Student: The target is endo-arabinase from Flavobacterium.

Target sequence: MKLKLVLYLIPSLILLSCNSKTDDAQAIKSLLEKESSSWRLGDSKTHAACWHIQPYSKILISTVDGKTLDIPAENIIKPIANSSGGTSINTNYKMSIHDDNAWVSHDEVSIAKDGKKTFSHEIRLLEKINGDWKLVGQSIHAYK

Starting minibinder: MTKKEKVSLLKKMLRKALAEDVSDDETNQIIIMIIQFLREQNADPDISDEDKEEAMDLIERFLEKFQRKKAAQ

Predicted structure:
Amino acid sequence: MKLKLVLYLIPSLILLSCNSKTDDAQAIKSLLEKESSSWRLGDSKTHAACWHIQPYSKILISTVDGKTLDIPAENIIKPIANSSGGTSINTNYKMSIHDDNAWVSHDEVSIAKDGKKTFSHEIRLLEKINGDWKLVGQSIHAYK
Amino acid sequence: MTKKEKVSLLKKMLRKALAEDVSDDETNQIIIMIIQFLREQNADPDISDEDKEEAMDLIERFLEKFQRKKAAQ
């Protein structure tokens, strides 16, 4: 009787411990892909919901010609007009996840509706807010 | 809308916003279009170097004006 109770408790504790870190990495990956897709589709509500803009939020875009522009972060969550369409492929994810904070590097290939490809190295900064991962910063570094 | 037409529209909207005050909604639209240009059209060889250079100049001037206005609030 006591032995059966102990056997049931051990598997449950192991499963809970294993799932939390894998769940965070998968949730972050899904959030980043949702943000990229909703941006291209012009799904303004979904796109804005991927972000949690803070006073310290920063959005930088560096062009292939070496210019870096400081984009007003508060404006990235506004309605999207004339959305571009197309798709993107994110690769080479590397993540540092600690409690409710994460930073992620990845590569992106952006594929326009006409098939034209553009490339970037990306840094994404995230915080977990009420159990949901949200973007608080981004740095985009285009390359040829 | 074609890529050339999008760049032309962005330049037109930037020139207006540099010449006069525009609504908050129009300002937000311009900033979204700036991001689209920087990520997609700036590297596109189908857009002439002249159009890219002019668009970049207008963008830099607009962002400077916007930041100055925001700092004055």
């Amino acid at each position: 009787m006591k032995l059966k109770l102990v056997l049931y408790l051990i598997p449950s504790l192991i499963l809970l411990s294993c799932n939390s870190k894998t769940d965070d990495a998968q949730a972050i990956k899904s959030l980043l892909e949702k943000e990229s897709s909703s941006w291209r589709l012009g799904d303004s509500k979904t796109h804005a919901a991927c972000w949690h803009i803070q006073p310290y939020s920063k959005i930088l875009i560096s062009t292939v010609d070496g210019k870096t522009l400081d984009i007003p972060a508060e404006n990235i969550i506004k309605p999207i007009a004339n959305s571009s369409g197309g798709t993107s492929i994110n690769t080479n994810y590397k993540m540092s996840i600690h409690d409710d904070n994460a930073w992620v590097s990845h590569d992106e290939v952006s594929i326009a509706k006409d098939g034209k490809k553009t490339f970037s190295h990306e840094i994404r900064l995230l915080e977990k807010i009420n159990g949901d991962w949200k973007l608080v910063g981004q740095s985009i570094h285009a390359y040829k | 809308m074609t890529k050339k037409e999008k760049v032309s529209l962005l330049k037109k909207m930037l020139r207006k916003a540099l010449a006069e005050d525009v609504s908050d909604d129009e300002t937000n639209q311009i900033i979204i279009m700036i991001i689209q240009f920087l990520r997609e059209q700036n590297a596109d060889p189908d857009i002439s170097d002249e159009d890219k250079e002019e668009a970049m100049d207008l963008i830099e001037r607009f962002l400077e004006k916007f930041q100055r206005k925001k700092a004055a609030q």

All structures and effects on binding here are computed predictions, not measurements.

Tell me if E20->K/I35->Y/P45->D compromises binding.

Tutor: It doesn't; predicted binding strengthens, and this variant becomes the baseline. In the binder's second helix, I35 lay against target W39, I61 and I71. Tyrosine keeps W39 and I61 and reaches I76 instead of I71. A large ring plausibly suits this hydrophobic patch, although no mutation is tested alone. In the binder's loops, position 20 stays clear of the target and D45 only grazes target K116.

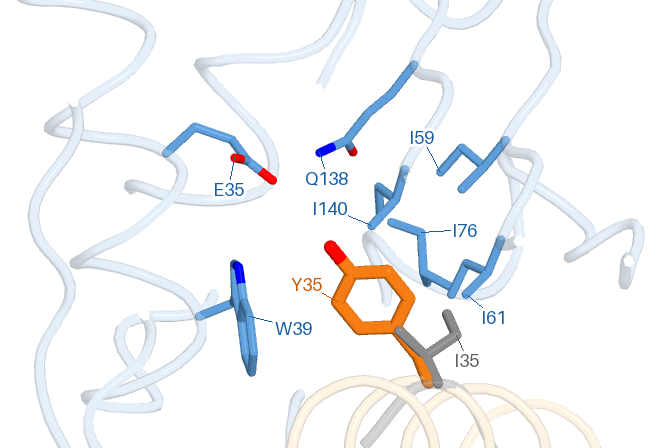
I35->Y near target W39, I61 and I76, with the old side chain gray, the new one orange and target residues blue. In every panel, a dashed line is a polar contact in that particular model; the text counts only contacts that most of the models share.

Student: Would I31->V help or hurt the interaction?

Tutor: Neither, really, in the prediction, so the baseline stays. Valine keeps this second-helix position's contacts with target P72 and N75 and adds I76. A slightly smaller branched side chain apparently suffices.

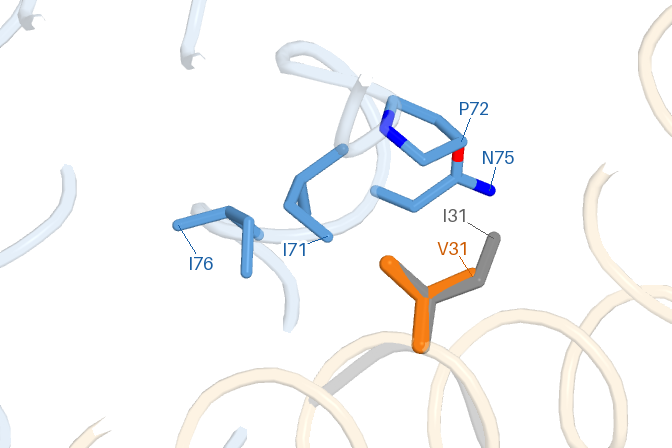
I31->V near target P72, N75 and I76.

Student: Is the effect of Q41->Y on affinity positive, negative, or null?

Tutor: Positive, as modelled, and Y41 joins the baseline. Late in the second helix, glutamine only brushed target T118, and tyrosine only brushes target S84. Elsewhere, binder I32 regains contact with target W39 but loses I80. These shifts don't clearly explain the gain.

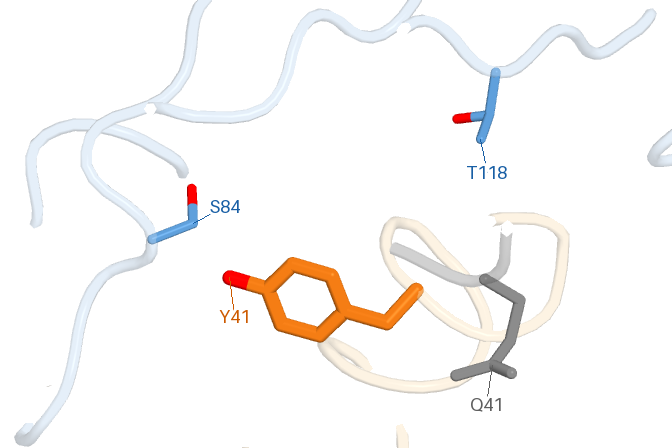
Q41->Y near target S84 and T118.

Student: Compare Y35->F/Y41->F/A43->T with the baseline: which binds more tightly?

Tutor: The baseline is predicted to. There, binder Y35 nestles among target W39, I59, I61, I71 and I76 and hydrogen-bonds to Q138. Phenylalanine keeps much of that packing but lacks the hydroxyl for the bond. Binder F41 has no lasting contact, and loop position 43 shifts from target T118 to V64. The missing hydroxyl is a plausible cause, but it isn't isolated.

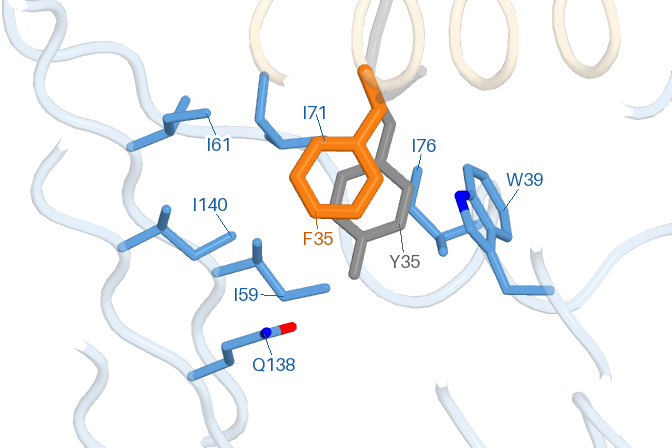
Y35->F near target W39, I61 and Q138.

Student: Tell me if Y35->I/D45->T/K70->Y compromises binding.

Tutor: Yes, predicted binding is badly compromised. Isoleucine at 35 loses target I59, I61 and the Q138 bond. Binder positions 45 and 70 had only glancing contacts to lose, so I suspect the missing tyrosine matters most.

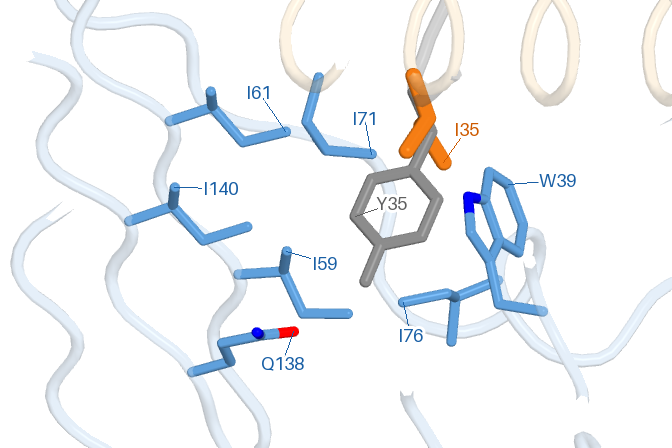
Y35->I near target I59, I61 and Q138.

Student: Would I34->M/L38->F/D44->P help or hurt?

Tutor: Hurt, by the prediction. In the second helix, F38 keeps leucine's contacts with target I61 and L69 and adds T63, while M34 loses a faint touch on target I71. In the loop, proline trades aspartate's contact with target K116 for V64. Removing a negative charge beside a lysine and stiffening the loop could both cost something.

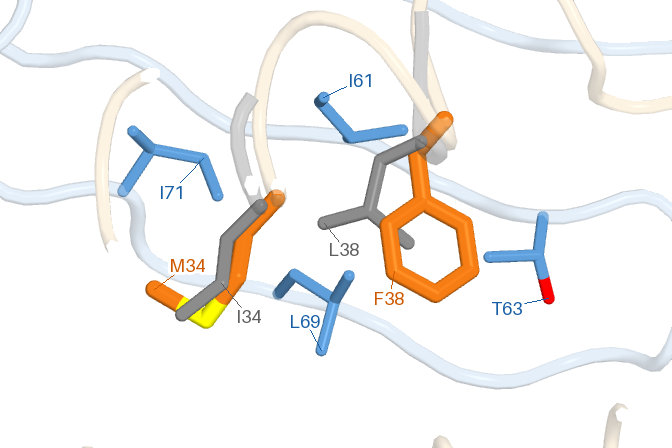
L38->F/I34->M near target I61, T63, L69 and I71.

Student: Is the effect of I31->M/Q36->D/N42->S positive, negative, or null?

Tutor: Negative, as computed. M31 still meets target P72 and N75. In mid-helix, Q36 rested against target W39 and hydrogen-bonded to the backbone of N82; the shorter aspartate still touches W39 but bonds to N82 differently. Aspartate also favors helices less, which may contribute. In the loop, S42 loosens the contact with target T63.

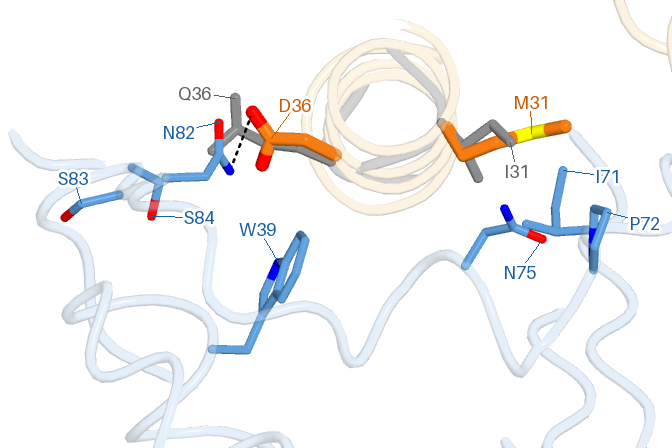
Q36->D/I31->M near target W39, P72, N75 and N82.

Student: Compare N42->S alone with the baseline: which binds more tightly?

Tutor: Neither; the predictions look equivalent, and N42 stays. Serine hardly reaches target T63, though binder M56 now touches it. This suggests the previous loss involved position 31 or 36.

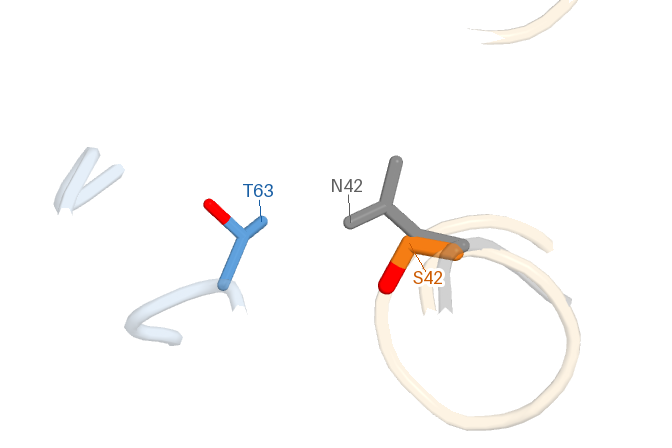
N42->S near target T63.

Student: Tell me if R39->E/A43->W/Q67->K compromises binding.

Tutor: Yes, modelled binding falls sharply. Binder R39, in the second helix, formed a salt bridge with target E35, hydrogen-bonded to S36 and lay against W39 and I140, despite the like charges of R40 and R124 nearby. Glutamate instead bonds to target W39 and pairs with R40. Binder W43 keeps target T118, and binder K67 gains a salt bridge to target D70. The new pairings may not repay the loss of arginine's network.

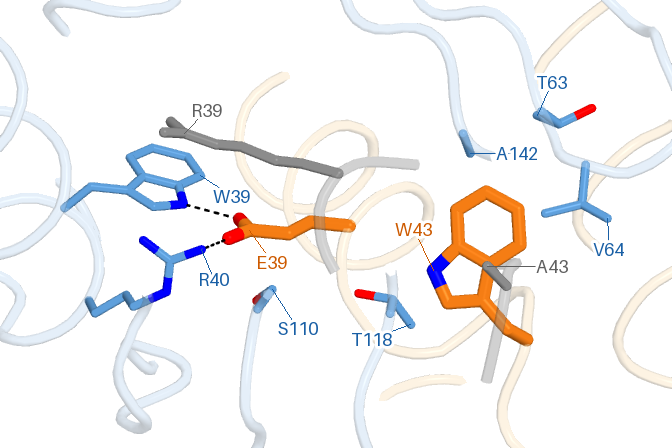
R39->E/A43->W near target W39, R40 and T118.

Student: Would N28->E/L38->F/R39->V help or hurt?

Tutor: Hurt, and heavily, in the prediction. Valine at 39 is short and uncharged, leaving only faint contacts. Early in the same helix, E28 stays against target K78 but drops asparagine's hydrogen bond to N75. Binder F38 again adds target T63. Losing the arginine is a likely contributor, though the mutations can't be separated.

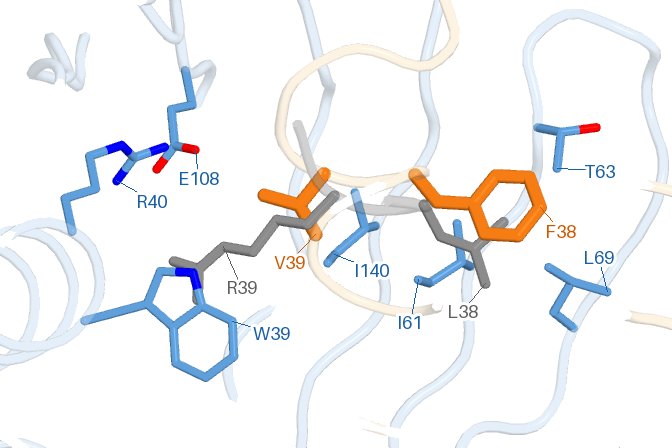
R39->V/L38->F near target W39, I61, T63 and I140.

Student: Is the effect of K3->D/Q36->E/A43->K positive, negative, or null?

Tutor: Strongly negative, as predicted. In the first helix, K3 formed a salt bridge with target D114, and aspartate puts like charges together there. E36 keeps target W39 but loses the N82 backbone bond, consistent with glutamate lacking an amide donor. Binder K43 adds contacts with target V64 and K144, yet the variant still suffers.

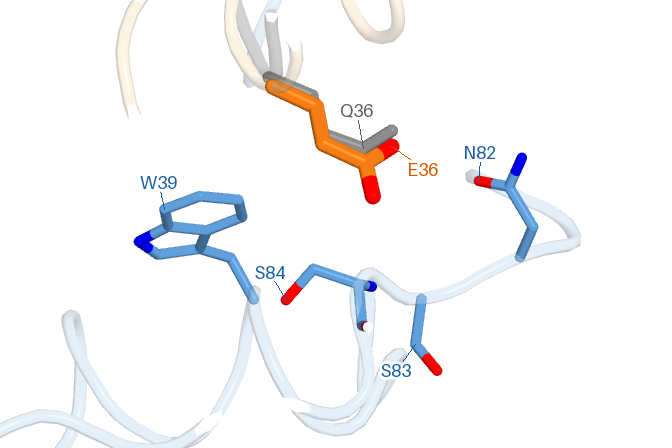
Q36->E near target W39, N82 and S84.

Student: Compare Y41->Q/D45->P/Q67->R with the baseline: which binds more tightly?

Tutor: Neither, as modelled, so the baseline stands. The old residues only skimmed the target, at S84, K116, K144 and P72, and the new ones make no lasting contact. Binder positions 41 and 45 are back to their starting residues here, so the benefit of Y41 may depend on context.

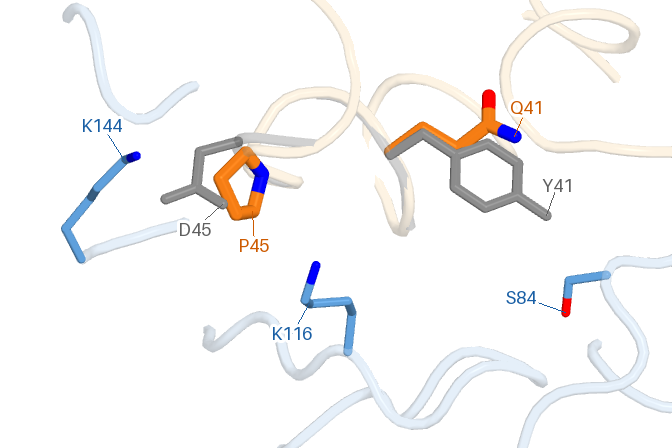
D45->P/Y41->Q near target S84, K116 and K144.

Student: Tell me if I34->Y compromises binding.

Tutor: Yes, severely, in the prediction. Isoleucine only grazed target I71, whereas tyrosine presses against it and hydrogen-bonds to the backbone of D70. But the neighboring binder Y35 loses target I59, I61 and Q138. The added bulk probably dislodges a more valuable side chain.

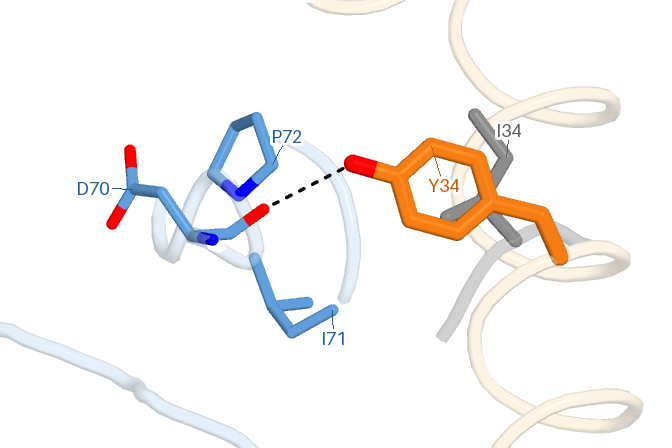
I34->Y near target D70 and I71.

Student: Would E60->D help or hurt?

Tutor: Neither, by the prediction, and E60 stays. In the third helix, glutamate formed a salt bridge with target K67, which the shorter aspartate scarcely reaches. That bridge seems dispensable.

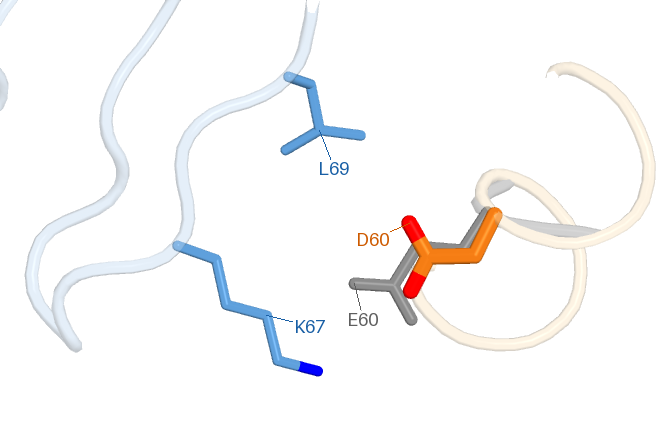
E60->D near target K67 and L69.

Student: Is the effect of R39->Y positive, negative, or null?

Tutor: Negative, as computed. Tyrosine keeps target I140 and hydrogen-bonds to E108 and E122, but gives up E35, S36 and W39. This single mutation supports what the glutamate and valine variants suggested: the site seems to prefer a long, positive side chain among the target's glutamates.

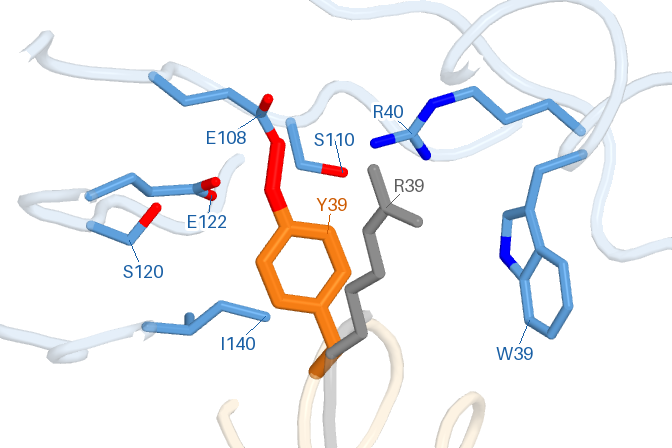
R39->Y near target W39, E108, E122 and I140.

Student: Compare M1->A with the baseline: which binds more tightly?

Tutor: They are predicted to be equivalent, so M1 remains. At the binder's tip, methionine only brushed target N82, and alanine loses little by not reaching it.

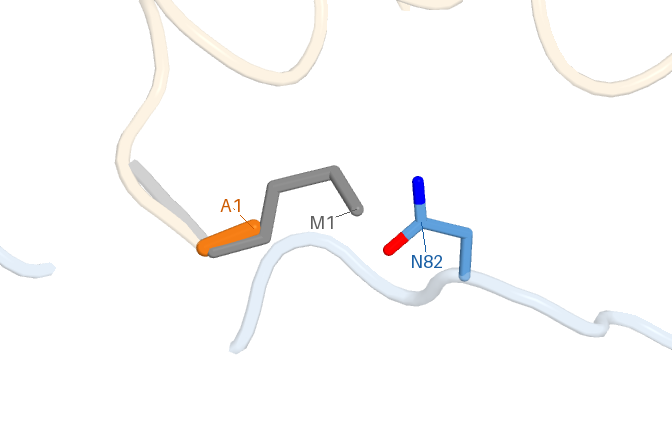
M1->A near target N82.

Student: Tell me if N28->T/D45->N/I59->T compromises binding.

Tutor: No, predicted binding is intact but no better, so the baseline holds. Threonine at 28 preserves both the hydrogen bond to target N75 and the contact with K78, as a small polar residue can. Binder N45 gains a hydrogen bond to target K116, and binder position 59, in the third helix, still only skims target L69.

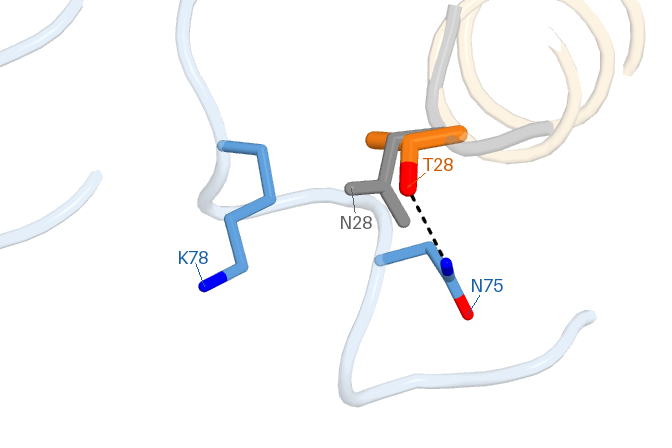
N28->T near target N75 and K78.

Student: Would I31->P/E40->D/D46->P help or hurt?

Tutor: Hurt, as modelled. In the second helix, D40 retains glutamate's hydrogen bonds to target W39 and S84 and its salt bridge with R40. P31 still touches target P72 and N75, but proline can distort a helix. In the loop, P46 loses aspartate's salt bridge with target K116, and binder K3's bridge to target D114 also goes. I suspect the prolines more than D40.

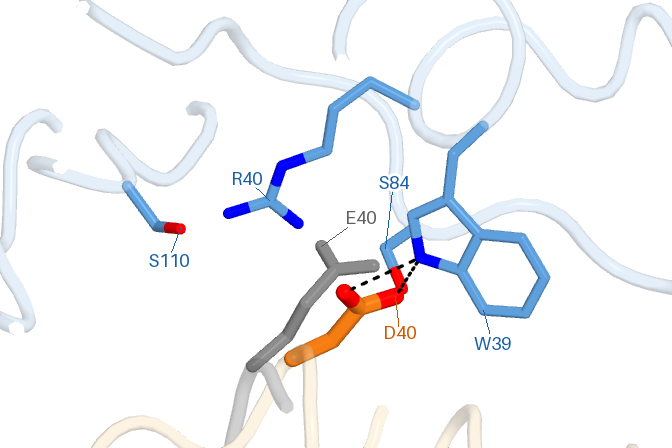
E40->D near target W39, R40 and S84.

Student: Is the effect of Q36->Y/E40->T/D46->N positive, negative, or null?

Tutor: Strongly negative, in the prediction. Y36 hydrogen-bonds to the backbone of target W39 instead of N82. Binder T40 loses the bonds to target W39 and S84 and the bridge to R40, while N46 swaps the bridge to target K116 for a hydrogen bond to D114. Removing both negative charges plausibly hurts, although the bulky Y36 may share the blame.

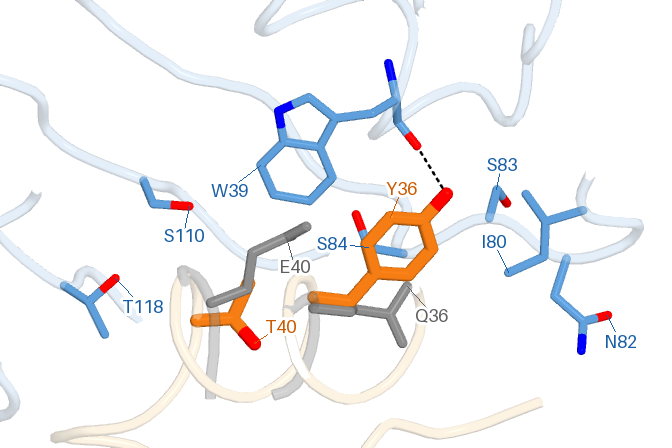
Q36->Y/E40->T near target W39, N82 and S84.

Student: Which design comes out best overall?

Tutor: The one carrying E20->K/I35->Y/Q41->Y/P45->D. It is predicted to bind far better than the start, with a confidently modelled interface.

Final sequence: MTKKEKVSLLKKMLRKALAKDVSDDETNQIIIMIYQFLREYNADDDISDEDKEEAMDLIERFLEKFQRKKAAQ

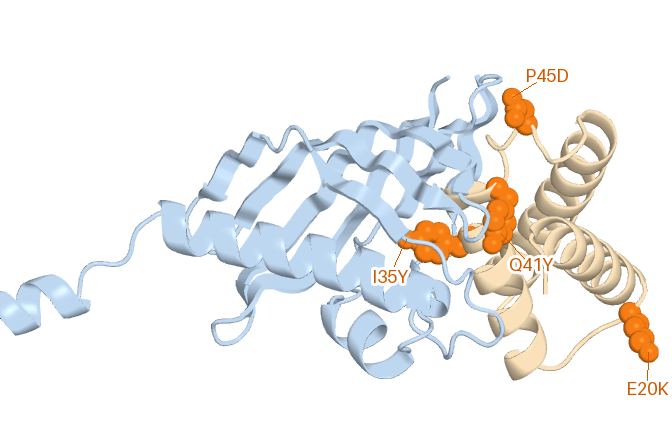
The final complex, with the target pale blue, the binder pale orange and side chains that differ from the start as orange spheres.

Student: What does this target want from a binder?

Tutor: The predictions favor an interface carried by the second helix. Tyrosine at 35 fills the hydrophobic patch around target W39 and I61 and offers a hydroxyl to Q138, flanked by aliphatic side chains at binder 31, 32 and 38. Arginine is preferred at 39, where even the one substitution tested alone does worse.

With less certainty, since the evidence comes from combined mutations, they favor glutamine at 36 for the backbone of target N82 and a small polar residue at 28 for target N75. They also favor complementary charges: lysine at 3 facing target D114, and acidic residues at 40 and 46 facing target R40 and K116. Tyrosine at 41 helps for unclear reasons, while binder positions 1, 42, 45 and 60 tolerate the changes tried.

The predictions argue against a bulky ring at 34, reversed charges at 3 or 39, and probably proline within the second helix. Above all, they disfavor gaining new contacts at the expense of those made by binder Y35 and R39.